A nanobody on the helices of a phage tail protein

A leucine marks this site on a phage tail protein from Desulfovibrionaceae. It sits on a largely helical surface, and the starting nanobody covers it with a phenylalanine and a tryptophan.

Target sequence: MKRYFSPETKSFYIEGVGSIPADAVPVTLEQHIEMQSAKENGKIIQSDENGKPVAVEPPPEPEPEPPTYEELRQTAILEKWPMAAQLEALTEAAEDPARPEKMNQLLADVQEVKAKYPKPEGE

Starting nanobody: EVQLQASGGGLVQPGGSLRLSCAASGITIDYYIMSWYRQAPGKQREVVATIPPSGPTYYQDSVEGRFTISRDMAKNTVYLQMNSLKPEDTAVYFCNAFRVIDGIQAYWGQGTQVTVSS

Predicted structure:
């Protein structure tokens, strides 16, 4: 079966299996298998200057930005108070008579976290 | 002013369906943990279903598989679809918006009555 590669879509096509793009160029079965194997090993498929498929290393991921004070606060709160624990505190505080102890502790812990990760001055 | 307006309650036979709505104003619901609570006569208010800003929904064991919480961001509204209703689902249903950031923010809607009876 004849096989094709589209430089624009960077994908392979087989004659008789769906539509073949107008820019597609013929490739061998061996080329198609080689590119598929490279893709399975973490490479990306690009088009060379002649429209042929090549496998290249993906670009390196950028270094992560440092977390903001807001992200640090959120992470610290969720470590002590997962969402289910926050809901339990709310539910108990809404009882009659109220059981506010977990809600009071949550509030105190939020204030402690805010003090540990203050908003930067001048913002 | 924050307002949560619950509606859609009523009287329905066992096995029937109702859809509750909670229309929010003064907040954008996508930043809040949105929950439906219910309170039957002589019982404590209990959480029934929760949809957080991100992550999975939560259901009380007795309603899982029968109730579905959802939201419509364009209408700023949370829904509770209640199917296969049972007499024990009879209660006043409340919506709640809850957020823990820079403090604790909790808002309660007015209740809507759901009665499941023959």
């Amino acid at each position: 079966m004849k096989r094709y590669f589209s430089p624009e879509t960077k994908s392979f096509y087989i004659e008789g299996v769906g539509s073949i793009p107008a820019d597609a160029v013929p490739v061998t079965l061996e080329q198609h298998i080689e590119m598929q194997s490279a893709k399975e090993n973490g490479k990306i498929i690009q088009s060379d200057e002649n429209g042929k498929p090549v496998a290249v290393e993906p670009p390196p991921e950028p270094e992560p930005e440092p977390p903001t004070y807001e992200e640090l606060r959120q992470t610290a709160i969720l470590e002590k108070w997962p969402m289910a624990a926050q809901l339990e505190a709310l539910t108990e505080a809404a009882e009659d008579p109220a059981r506010p102890e977990k809600m009071n502790q949550l509030l105190a812990d939020v204030q402690e976290v805010k003090a540990k990760y203050p908003k930067p001055e001048g913002e | 002013e924050v307002q949560l307006q619950a509606s859609g309650g009523g009287l329905v036979q066992p096995g029937g369906s109702l859809r509750l709505s909670c229309a929010a104003s003064g907040i954008t619901i996508d930043y809040y943990i949105m929950s439906w609570y219910r309170q039957a006569p002589g019982k404590q208010r209990e959480v029934v279903a929760t949809i957080p800003p991100s992550g999975p929904t939560y259901y009380q064991d007795s309603v899982e598989g029968r109730f579905t919480i959802s939201r419509d961001m364009a209408k700023n509204t949370v829904y509770l679809q209640m199917n296969s209703l049972k007499p024990e689902d009879t209660a006043v249903y409340f919506c709640n918006a809850f957020r823990v950031i820079d403090g604790i923010q909790a808002y309660w809607g007015q209740g809507t009555q759901v009665t499941v009876s023959s």

Every statement about binding here comes from a computed assessment of a modelled structure, and nothing is measured. Numbering is sequential along each chain and follows no antibody scheme.

That leucine is the target's Leu90, and the rings are the binder's Phe98, in CDR3, and Trp108, in the framework. Val100 and Ile104 of CDR3 extend the nonpolar contact to the target's Leu106, while Ile33 of CDR1 and Pro52 of CDR2 meet its Met83. Each round makes one replacement in the template, meaning the best nanobody so far.

The first round changes phenylalanine 98 to histidine, and predicted affinity falls. The phenyl ring lies against the target's Gln86, Leu90 and Met103. Histidine keeps Leu90 and forms a hydrogen bond to Gln86 but gives up Met103, which suggests that the bond does not repay putting a polar ring in greasy surroundings.

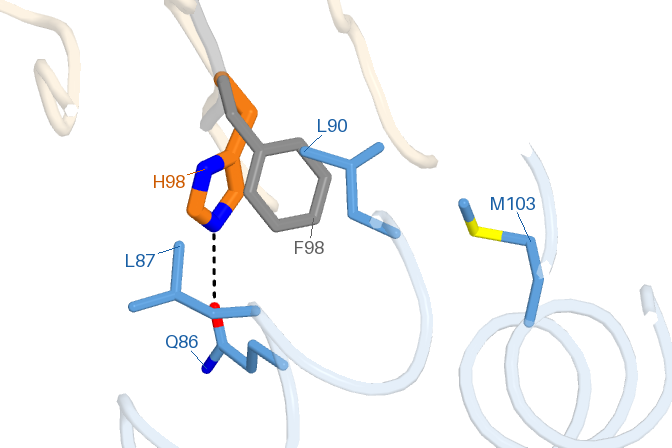
Phenylalanine 98 (gray) to histidine (orange), with the target's Gln86, Leu87, Leu90 and Met103 in blue. Each close-up shows one of several predicted models, with close polar atoms joined by dashes; a bond that most other predictions lack is treated as absent in the text.

With phenylalanine 98 to tyrosine, the nanobody is expected to be a much weaker binder. It cannot be placed reliably on the target, so there are no new contacts to read. Tyrosine adds only a hydroxyl, and the space by the target's Leu90 and Met103 may offer it neither room nor a partner.

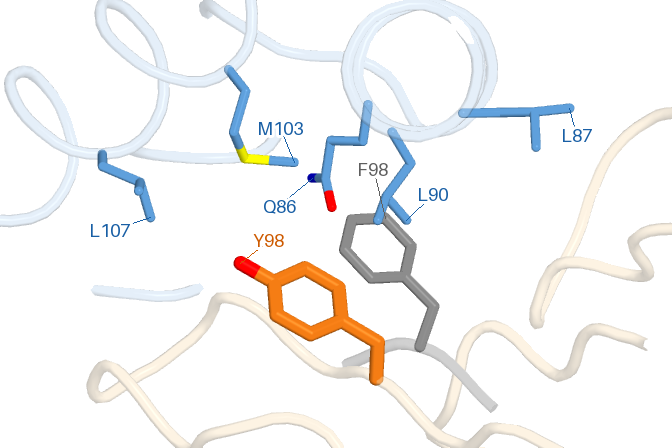
Phenylalanine 98 to tyrosine, with the target's Gln86, Leu90, Met103 and Leu107.

Further along CDR3, alanine 106 to phenylalanine lowers predicted affinity. Alanine just grazes the target's Leu90, and the ring makes fuller contact, but the binder shifts. Its Tyr37 trades a hydrogen bond and packing with the target's Thr91 for contact with Ala94, and its Gln44 stops resting on the target's Glu95. These framework losses probably outweigh the local gain.

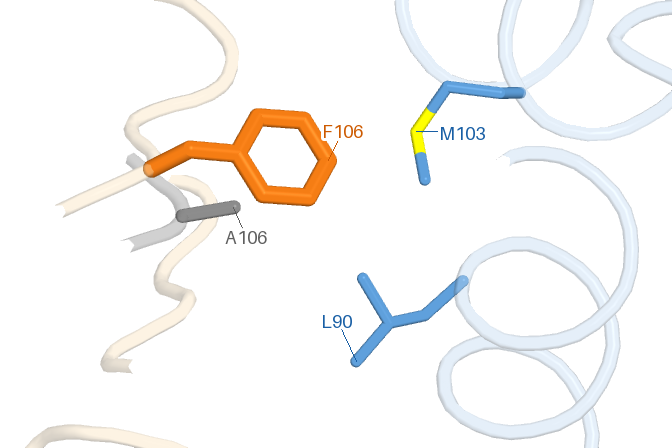
Alanine 106 to phenylalanine, beside the target's Leu90 and Met103.

Changing aspartate 102 to glycine, also in CDR3, leaves predicted affinity about the same, and the template stands. The salt bridge to the target's Arg73 disappears, and glycine merely brushes Lys114. Meanwhile the binder's Ile101 gains the target's Gln74, and its Val100 loses the target's Leu106. Either the bridge is worth little or the rearrangement compensates.

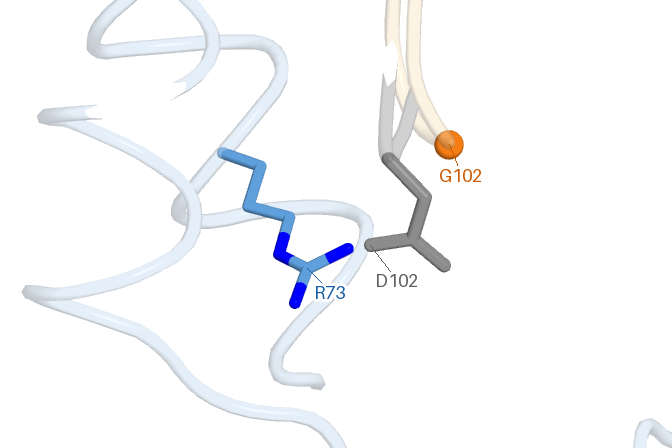
Aspartate 102 to glycine near the target's Arg73, with the old binder laid onto the new pose.

In CDR1, serine 35 to aspartate makes predicted affinity fall sharply. Serine sits at the very edge of contact with the target's Leu87, and the variant has no dependable placement. A likely cause is the cost of stripping water from a carboxylate next to a leucine.

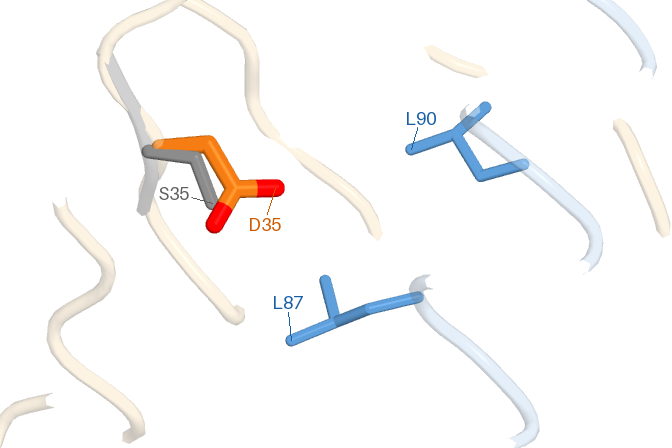
Serine 35 to aspartate near the target's Leu87 and Leu90, with the variant laid onto the template's pose.

Next comes asparagine 96 to tyrosine, at the base of CDR3, which is expected to give a far weaker binder. Asparagine only skims the target's Leu90, and the modelled complex becomes uncertain with tyrosine. Light contact need not mean empty space, and the ring may simply not fit.

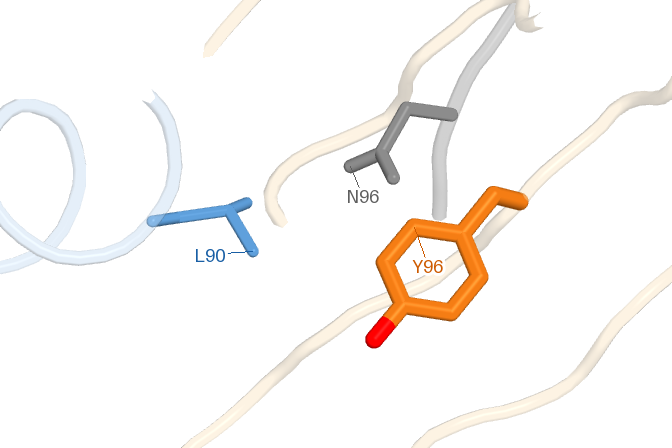
Asparagine 96 to tyrosine, beside the target's Leu90.

Back in CDR1, with serine 35 to tyrosine, predicted affinity falls. For all its size, tyrosine adds only a glancing touch on the target's Leu90 to the one serine makes on Leu87, and the nanobody adopts a different pose. The bulk seems to displace the binder without filling a cavity.

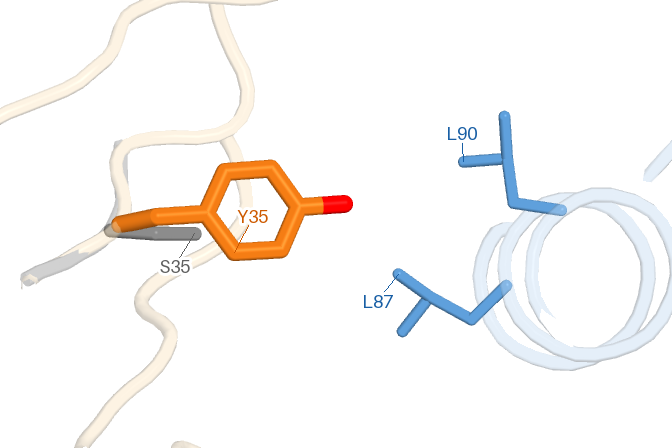
Serine 35 to tyrosine near the target's Leu87 and Leu90, with the old binder laid onto the new pose.

Valine 100 to arginine, in CDR3, brings a large drop in predicted affinity. Valine nestles among the target's Ile77, Gln86 and Leu106, whereas the arginine variant finds no convincing pose. A long, charged side chain is presumably a poor match for this mostly hydrocarbon patch.

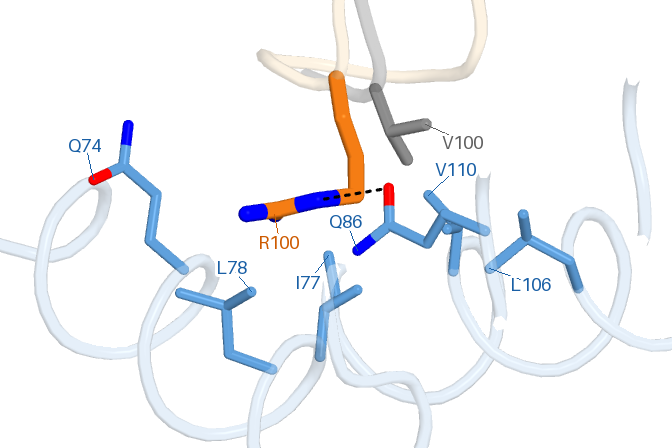
Valine 100 to arginine, among the target's Gln74, Ile77, Leu78, Gln86, Leu106 and Val110.

One residue along, isoleucine 101 to phenylalanine is expected to make a stronger binder, and this becomes the template. Isoleucine has no consistent contact, but the ring reaches the target's Glu70, plausibly lying against the aliphatic part of that side chain. The pose shifts too, and the binder's Asp102 gains a salt bridge to the target's Lys114. The benefit could come from the ring's own contact, the reseating or both.

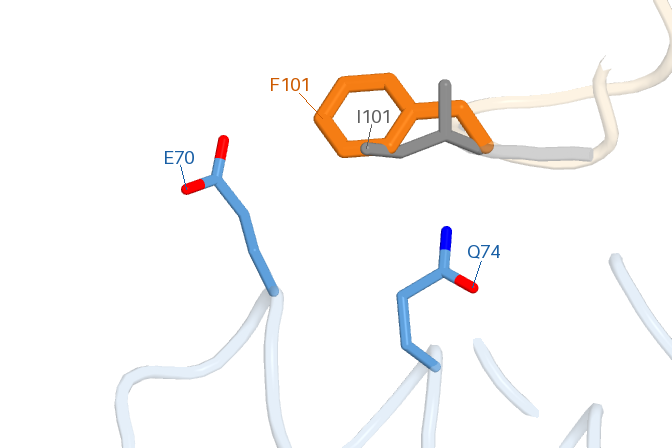
Isoleucine 101 to phenylalanine near the target's Glu70 and Gln74, with the old binder laid onto the new pose.

On the template carrying Phe101, the next replacement is phenylalanine 98 to leucine. Predicted affinity rises, and Leu98 is carried forward as well. Leucine holds the target's Gln86 and Leu90 but not Met103, and the binder's Val100 lets go of the target's Ile77, so the contacts alone do not explain the gain. Taken with histidine and tyrosine, the result suggests that the position prefers a compact, wholly nonpolar side chain.

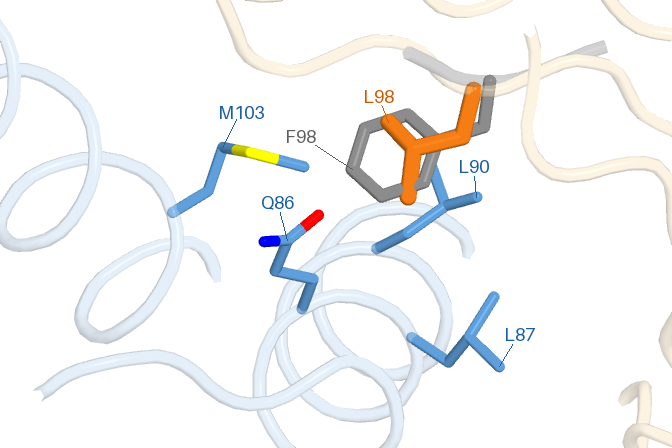
Phenylalanine 98 to leucine, with the target's Gln86, Leu87, Leu90 and Met103.

In CDR2, tyrosine 58 to glutamate hardly moves predicted affinity and is not kept. Tyrosine has only a faint contact with the target's Met83, and glutamate has no lasting one. The position appears peripheral enough to tolerate a charge.

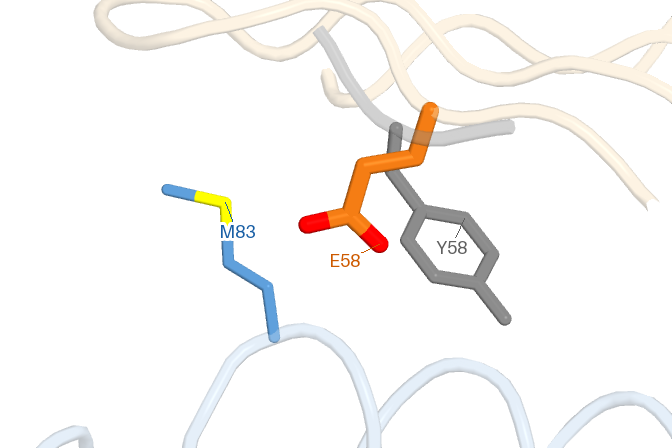
Tyrosine 58 to glutamate, with the target's Met83.

Proline 52 to valine, in the same loop, is expected to bind about as well as the template, which stays as it is. Both residues rest against the target's Met83, so one small nonpolar side chain apparently serves as well as the other.

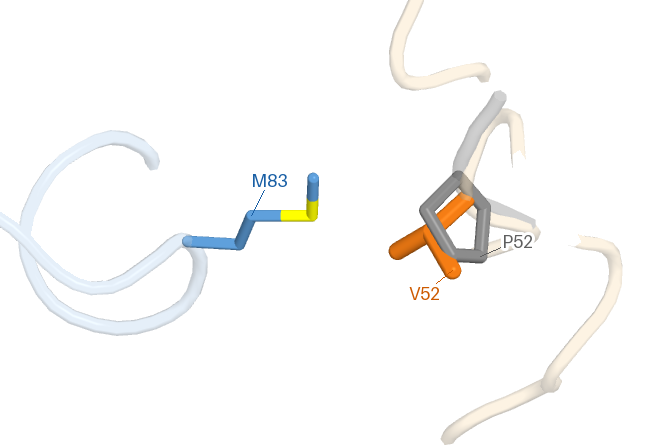
Proline 52 to valine, beside the target's Met83.

After glycine 103 to serine, in CDR3, predicted affinity is essentially unchanged, and glycine stays. Either residue scarcely reaches the target's Val110. The binder's Asp102 loses its bridge to the target's Lys114 at no evident cost, another hint that salt bridges from this position matter little.

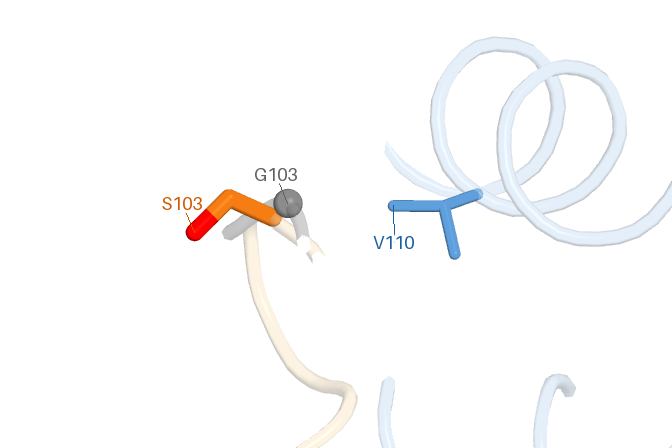
Glycine 103 to serine, beside the target's Val110.

When the replacement is isoleucine 104 to leucine, still in CDR3, predicted affinity falls. Both isomers lie against the target's Met103, Leu106 and Leu107, so the contacts give no reason. Isoleucine's branch next to the backbone may fit the surface or steady the loop better.

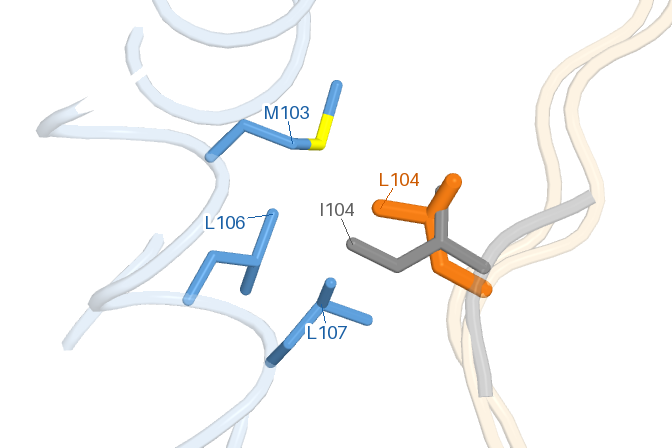
Isoleucine 104 to leucine, with the target's Met103, Leu106 and Leu107.

Serine 35 to valine, in CDR1, is expected to yield a much weaker binder. Where serine lightly touches the target's Leu87, valine leaves no trustworthy complex to inspect. Since charged, aromatic and aliphatic replacements all lose here, serine's small size, and perhaps its hydroxyl, seems to be what counts.

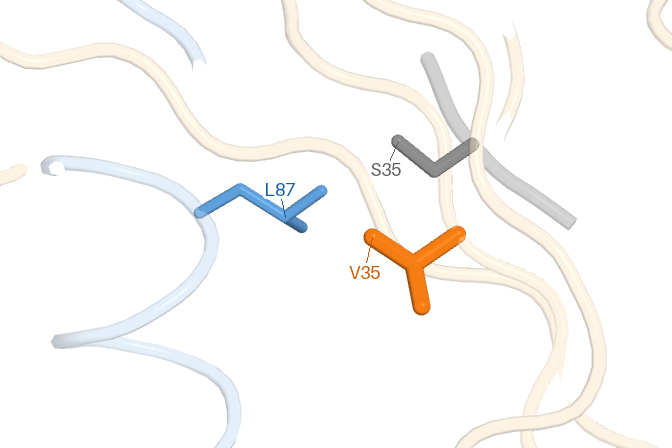
Serine 35 to valine, beside the target's Leu87.

The best design overall combines isoleucine 101 to phenylalanine with phenylalanine 98 to leucine. It is expected to be a far stronger binder than the starting nanobody, and its interface is modelled with confidence.

Final sequence: EVQLQASGGGLVQPGGSLRLSCAASGITIDYYIMSWYRQAPGKQREVVATIPPSGPTYYQDSVEGRFTISRDMAKNTVYLQMNSLKPEDTAVYFCNALRVFDGIQAYWGQGTQVTVSS

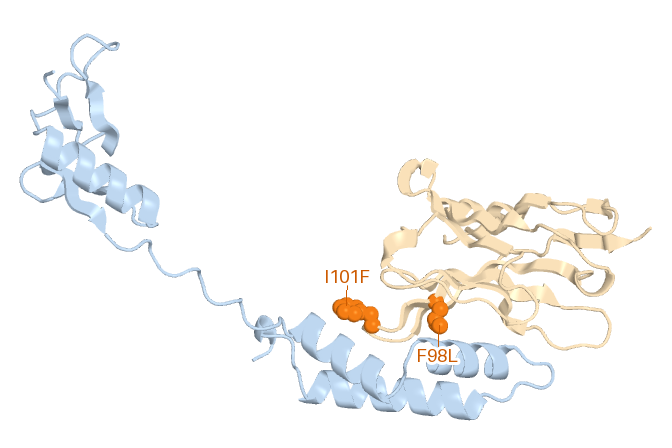
The whole final complex, with the target pale blue, the binder pale orange and its Leu98 and Phe101 side chains as orange spheres.

The predictions favor a binder that covers this target's nonpolar helical surface with a closely fitted CDR3. That means leucine at 98 against the target's Gln86 and Leu90, valine at 100 against its Gln86 and Leu106, phenylalanine at 101 reaching its Glu70, and isoleucine at 104 on its Met103, Leu106 and Leu107. Around these, the binder's Ile33, Thr50 and Pro52 gather on the target's Met83. In the framework, Trp108 covers the target's Leu90 and Ala94, while Tyr37 and Gln44 hydrogen bond to its Thr91 and Asp96 backbone respectively, though no round tests these framework residues directly.

Binder positions 52, 58, 102 and 103 each tolerate the one replacement tried. The predictions disfavor polar rings at 98, arginine at 100 and even leucine at 104. They also favor keeping the binder's Ser35, Asn96 and Ala106, where contact is light and yet every larger side chain tried lowers predicted affinity.